Q: The target is a TfoX/Sxy family protein from Acidimicrobiia: MGEKGARTTGDAAAAAEHLVDALQSLGAVRSKKMFGGFGIFCDDVMFGLVDSAGAGFFRAADEQIADLEAKGSVGHGRMPYWSISQSELGDEDALMARASVALETARAAKKK

The starting antibody Fv, numbered sequentially along each chain, is: VH: QVQLVQSGAEVKKPGASVKVSCKASGYTFTEYLINWMRQAPGQGLEWMGWIFPNDNLTTYADKFQGRVTFTLDTSISTAYMELSRLRSDDTAVYYCAREDVEDDKLALDKWGQGTLVTVSS VL: DVVMTQSPLSLPVTLGQPASISCRSSQSVQDSGGYNLLHWYLQKPGQSPQLLIYGASNRAWGVPDRFSGSGSGTDFTLKISRVEAEDVGVYYCMQLLYKPDTFGQGTKLEIK

Predicted structure:
Amino acid sequence: MGEKGARTTGDAAAAAEHLVDALQSLGAVRSKKMFGGFGIFCDDVMFGLVDSAGAGFFRAADEQIADLEAKGSVGHGRMPYWSISQSELGDEDALMARASVALETARAAKKK
Amino acid sequence: QVQLVQSGAEVKKPGASVKVSCKASGYTFTEYLINWMRQAPGQGLEWMGWIFPNDNLTTYADKFQGRVTFTLDTSISTAYMELSRLRSDDTAVYYCAREDVEDDKLALDKWGQGTLVTVSS
Amino acid sequence: DVVMTQSPLSLPVTLGQPASISCRSSQSVQDSGGYNLLHWYLQKPGQSPQLLIYGASNRAWGVPDRFSGSGSGTDFTLKISRVEAEDVGVYYCMQLLYKPDTFGQGTKLEIK
Repeated sequence: MGEKGARTTGDAAAAAEHLVDALQSLGAVRSKKMFGGFGIFCDDVMFGLVDSAGAGFFRAADEQIADLEAKGSVGHGRMPYWSISQSELGDEDALMARASVALETARAAKKK
Repeated sequence: QVQLVQSGAEVKKPGASVKVSCKASGYTFTEYLINWMRQAPGQGLEWMGWIFPNDNLTTYADKFQGRVTFTLDTSISTAYMELSRLRSDDTAVYYCAREDVEDDKLALDKWGQGTLVTVSS
Repeated sequence: DVVMTQSPLSLPVTLGQPASISCRSSQSVQDSGGYNLLHWYLQKPGQSPQLLIYGASNRAWGVPDRFSGSGSGTDFTLKISRVEAEDVGVYYCMQLLYKPDTFGQGTKLEIK
């Protein structure tokens, strides 16, 4: 206990790898161990998160939140990131659309 | 090696603002959250929020929303906390602390020395 | 808000004797991967807080092995097997699973 990465499960690593592979068309997408799981970055801008249990989340803009909640998305609880559904994970176009908005939101915030 | 050095004590009037600095050294500034806490005299610790220097993602405790602003100058590895419309019950020692998000601890493993802000009428 | 309740709030201890501090949360602070987002800090007189225990049971770097943490979910304990003069101060538990991050009221340990 207390070793670097001790909380991270194999499910989290596999989920992060899947997201990175699926999102390559956005640019230089990579993962990095963070937050007890993995941060998902494009060009050093974090826009996604995989938690220690392997659940994926994308950064959400304020105007998205009501719609995301209506569709059953849940907040991460600590970060302004909102869960990715199984249907989104299985639909490449939906996943990419969601990821693109998350990345735009993160880039806009970084410029502030 | 790892240090967080805060600006000096401040005395303010009610209604004014204060800006406390927190200069980091000995680590990669953009890889750790900076949390802000305060401690009123004789009282416990109160979390105010955090900022992630990587992308300026900020989170404020609801109690301070609208009065507190976290900012950065990454060229000098410095975080700032500004609290506006000060009242006497804002008198406290203000702390910055880094949160280790890469080491899976998610713990505040290094704290600044604290900055006393006194608000007196 | 998650309320963190410490007991006792005042803890006079004879040098060399054990000490035990309880921290209870109003809801579970265990994340979906099984990690307890519960940390213990010591604030020695005139100093800023310092990390003692992270993740309920892991000693931070440089912390003597007479300090140990245990518990899960909502009930946590910090133990000092043999109290030394340098252990004087206020002990805080902290949760950061839910916003806002919250601290217990503090337990003031004194040598009697």

A: Every structure and change in binding described here is predicted, not measured.

Q: Does heavy-chain L33->Y leave the target bound more firmly than the start, our reference, does?

A: No, far less firmly, by prediction. Leucine rests against target F35, whereas tyrosine yields no reliable model of the complex. The larger ring may not fit.

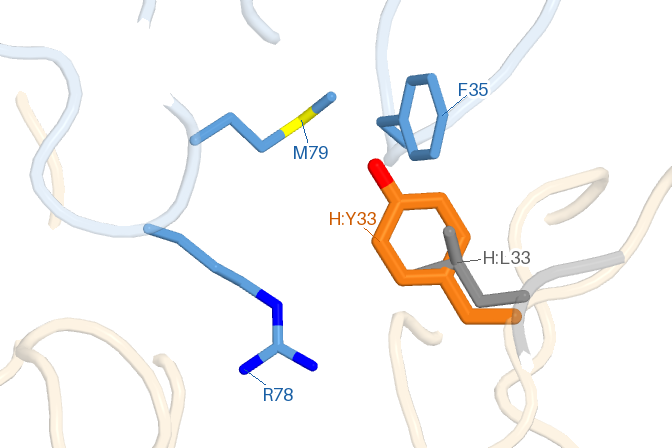
Heavy-chain L33->Y, with the old side chain gray, the new one orange, and target F35, R78 and M79 blue. Each close-up shows one of several predicted models, with close polar atoms joined by dashes; some don't hold up in repeat predictions, and the text doesn't count them.

Q: Gain, loss or no change from heavy-chain N54->Y?

A: A large predicted loss. Asparagine grazes target F41, D44, V45, M46 and K110. With tyrosine the antibody's placement becomes uncertain, possibly through crowding.

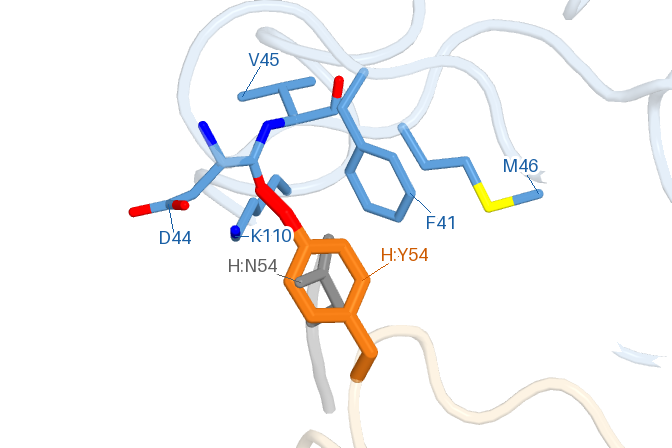
Heavy-chain N54->Y beside target F41, D44, V45, M46 and K110.

Q: Would light-chain S32->P help or hurt the interaction?

A: It is predicted to help, and this variant becomes the reference. Serine brushes target D51 and A53; proline brushes S52 too. So small a difference explains little, but proline may steady the CDR-L1 loop.

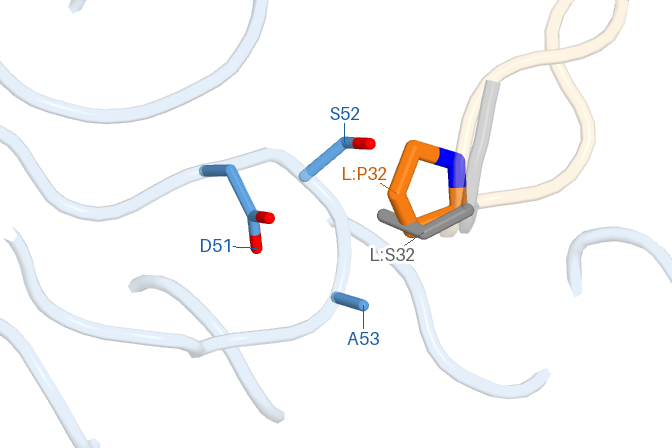
Light-chain S32->P beside target D51, S52 and A53.

Q: Is the target held more firmly with heavy-chain W50->Q?

A: No, less firmly in the model. Tryptophan lies against target R78 and M79, while glutamine only skims R78. That patch probably needs the broad ring, which stays.

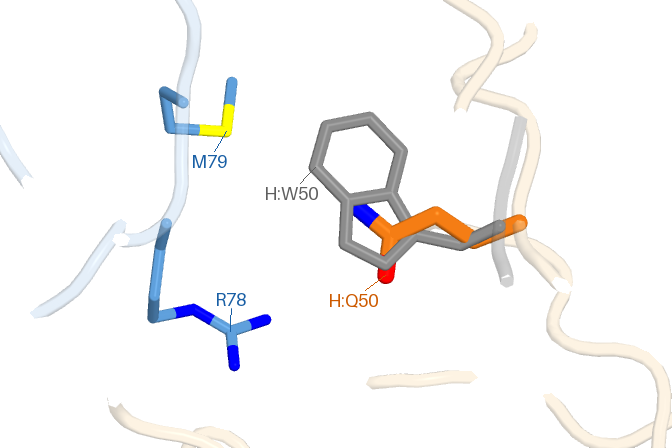
Heavy-chain W50->Q beside target R78 and M79.

Q: Gain, loss or no change from heavy-chain D55->T with E99->Y?

A: A large computed loss. The acids form salt bridges with target R59 and R78, respectively, and the variant has no dependable structure with the target. Lost charge pairing is a plausible cause, though neither swap is isolated.

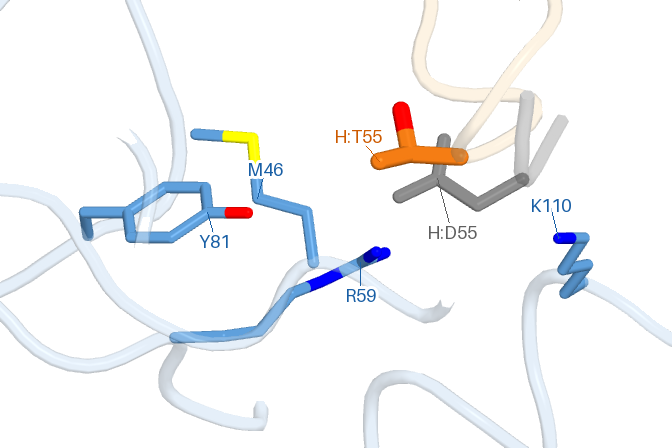
Heavy-chain D55->T beside target M46, R59, Y81 and K110.

Q: Would heavy-chain N54->D help or hurt?

A: Help, by prediction, so it joins the reference. Aspartate keeps light contact with target D44 and K110 but leaves F41 and M46. Heavy-chain D55 now leans on target K110, while heavy-chain E31 loses its salt bridge to target K32. A negative charge near K110, without tyrosine's bulk, may explain the benefit.

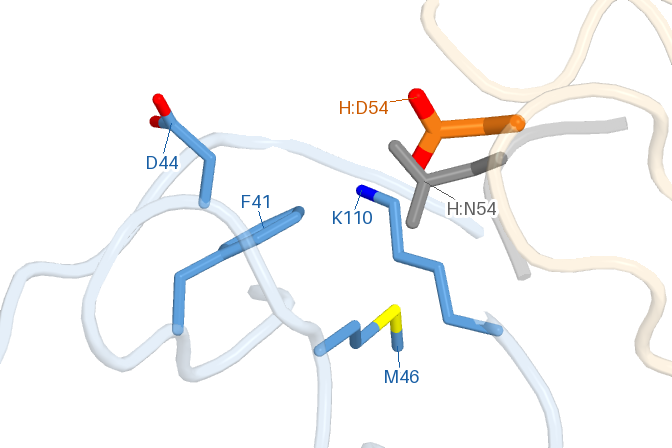
Heavy-chain N54->D beside target F41, D44, M46 and K110.

Q: Do heavy-chain V101->K and D104->F tighten the hold?

A: No, predicted binding is far weaker. In CDR-H3, valine nestles against target M34 and F35, with a backbone hydrogen bond to F35; the aspartate residue hydrogen-bonds with target G5 and R7. The variant cannot be placed confidently. Charge on a nonpolar patch, lost hydrogen bonds or both could be responsible.

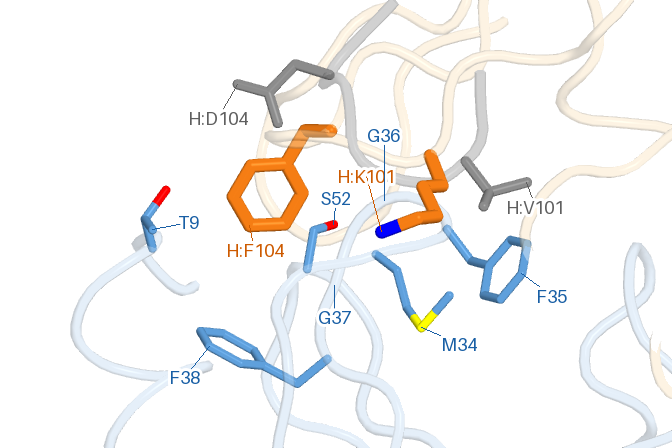
Heavy-chain V101->K and D104->F beside target residues including M34, F35 and G36.

Q: Gain, loss or no change from light-chain Y98->H?

A: Essentially no predicted change, so tyrosine stays. It sits against target G77, while histidine makes no lasting contact, suggesting that this packing adds little.

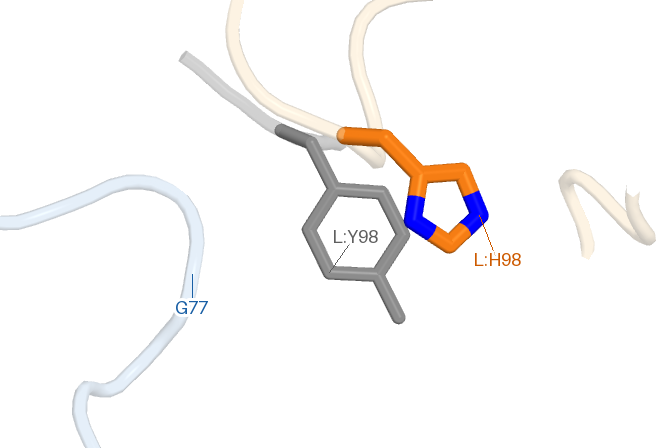
Light-chain Y98->H beside target G77.

Q: Would light-chain L97->M help or hurt?

A: Neither, really, in the model. Leucine grazes target G77 and R78, and methionine only R78. The position seems peripheral, and the reference stands.

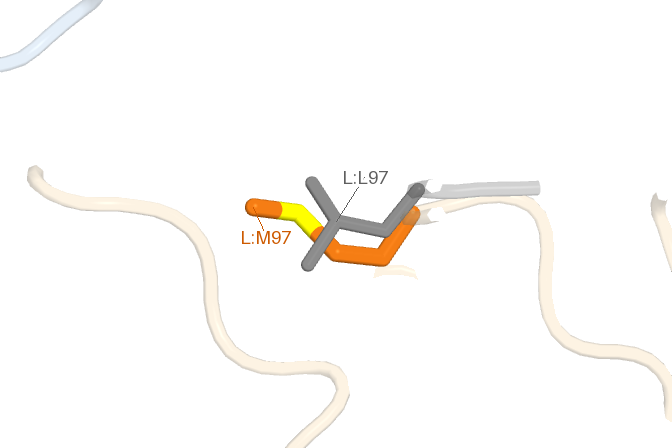
A close-up of light-chain L97->M.

Q: Is binding firmer with light-chain Y54->I and L96->D?

A: No, it is predicted to weaken. The framework tyrosine touches target M1 and hydrogen-bonds to the G2 backbone; isoleucine keeps neither contact. Leucine lies along target R78 and hydrogen-bonds to it through its own backbone, while aspartate hardly reaches it despite the complementary charge. Either swap could carry the cost.

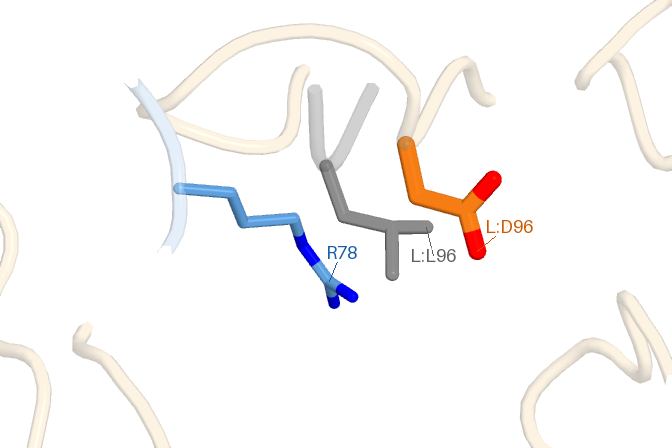
Light-chain L96->D beside target R78.

Q: Gain, loss or no change from heavy-chain Y32->A with L57->Y?

A: A predicted gain, and both enter the reference. Position 32 has no stable target contact before or after. At 57, leucine meets target R59 and P80, tyrosine only P80. The antibody shifts, and heavy-chain D55 stops leaning on target K110. These contacts do not explain the gain.

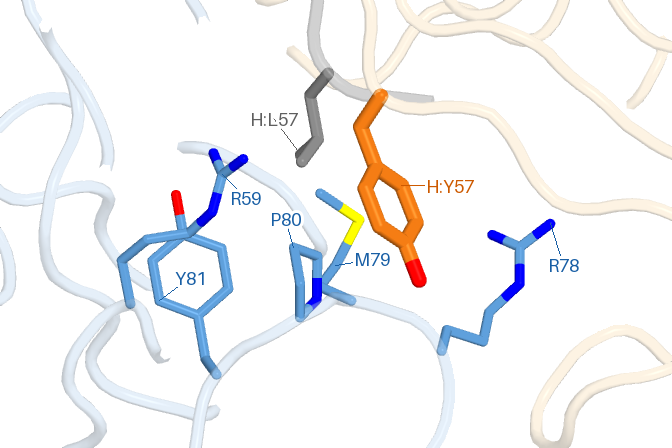
Heavy-chain L57->Y beside target residues including R59 and P80.

Q: Would light-chain D31->K with Y98->I help or hurt?

A: Hurt badly, by prediction. Aspartate's salt bridge to target R7 disappears, and lysine merely brushes target F35 and S52. Isoleucine drops tyrosine's faint contacts with target G77 and R78. Light-chain G33, Y35 and K99 also lose contacts with target S52, R7 and G77, respectively, although heavy-chain F52 picks up target M79. Repulsion between lysine and R7 is plausible, but the paired swaps leave the cause open.

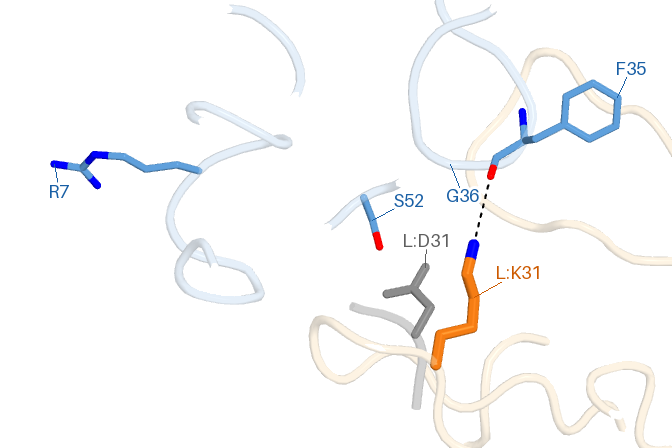
Light-chain D31->K beside target R7, F35, G36 and S52.

Q: Do heavy-chain L33->N and light-chain G33->E give a firmer hold?

A: No, a far weaker one is predicted. Leucine lightly touches target F35 and R78, and glycine's backbone hydrogen-bonds with target T8 and S52. No trustworthy arrangement emerges for the variant. Glutamate may obstruct that close approach, or asparagine may suit F35 poorly.

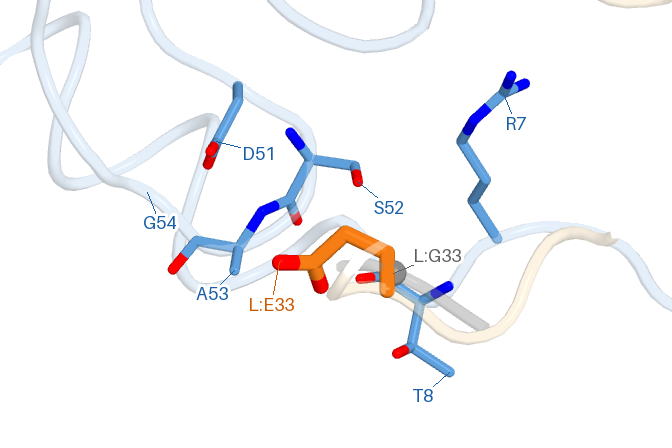
Light-chain G33->E, overlaid on the reference's pose, beside target residues including R7, T8 and S52.

Q: Gain, loss or no change from light-chain D101->Q?

A: No real computed change, so aspartate stays. Its salt bridge with target R78 gives way to a glancing contact, and light-chain L96 stops packing there. Heavy-chain E99 may supply enough charge pairing alone.

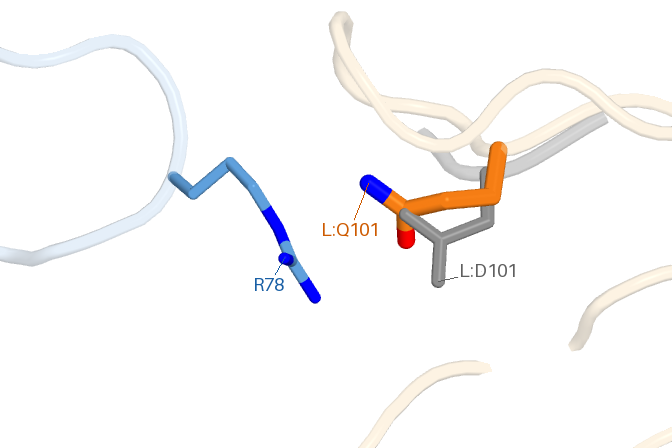
Light-chain D101->Q beside target R78.

Q: Would reversing one earlier swap, heavy-chain Y57->L, help or hurt?

A: Neither, by prediction, and tyrosine remains. Both residues rest on target P80, and with leucine, heavy-chain N35 gains a hydrogen bond to target R78. This suggests the earlier gain owes more to heavy-chain Y32->A, perhaps through loop shape.

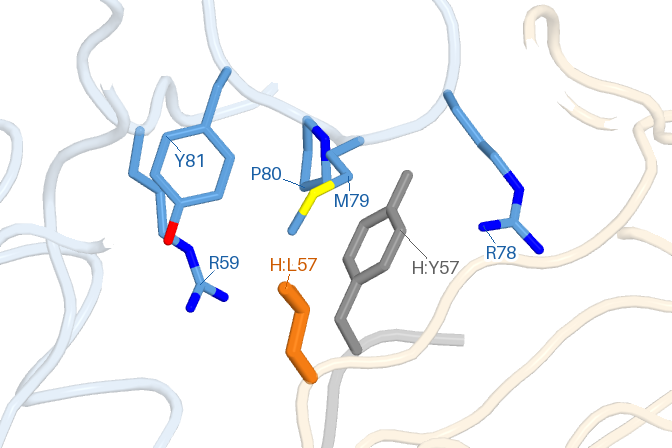
Heavy-chain Y57->L beside target residues including R59, R78 and P80.

Q: Which design is best overall?

A: The one carrying light-chain S32->P and heavy-chain Y32->A, N54->D and L57->Y. Its predicted binding is far better than the start's, with a confidently modelled interface.

Its sequence is: VH: QVQLVQSGAEVKKPGASVKVSCKASGYTFTEALINWMRQAPGQGLEWMGWIFPDDNYTTYADKFQGRVTFTLDTSISTAYMELSRLRSDDTAVYYCAREDVEDDKLALDKWGQGTLVTVSS VL: DVVMTQSPLSLPVTLGQPASISCRSSQSVQDPGGYNLLHWYLQKPGQSPQLLIYGASNRAWGVPDRFSGSGSGTDFTLKISRVEAEDVGVYYCMQLLYKPDTFGQGTKLEIK

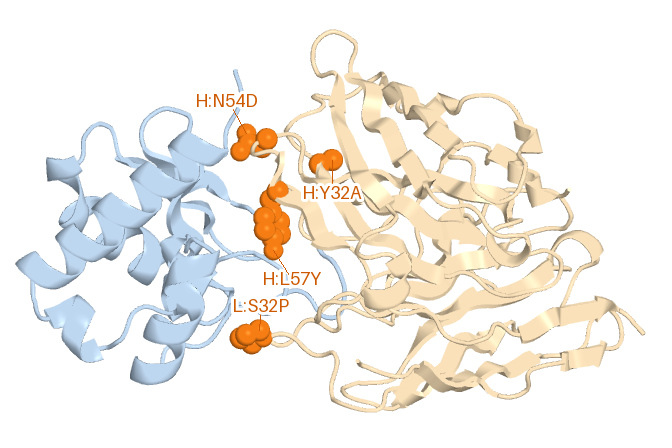
The final complex, with the target pale blue, the antibody pale orange and side chains that differ from the start as orange spheres.

Q: What does this target want from a binder?

A: The predictions favor acids facing its basic residues: heavy-chain E31 and E102 at target K32, heavy-chain D54, D55 and E99 at target K110, R59 and R78, respectively, and light-chain D31 at target R7. Not every bridge is essential, as light-chain D101->Q suggests.

They also favor nonpolar cover: heavy-chain F52, V101 and L106 around target F35, heavy-chain W50 on target M79, tyrosine or leucine at heavy-chain 57 on target P80, and light-chain L96 along target R78. Light-chain P32 and G33 suit the close approach to target T8 and D51 through A53, and alanine appears preferable to tyrosine at heavy-chain 32.

The predictions disfavor tyrosine at heavy-chain 33 or 54 and glutamine at heavy-chain 50. Less certainly, because those swaps come in pairs, they argue against positive charge facing target R7 or F35, removing the heavy-chain acids at 55, 99 or 104, and enlarging light-chain G33.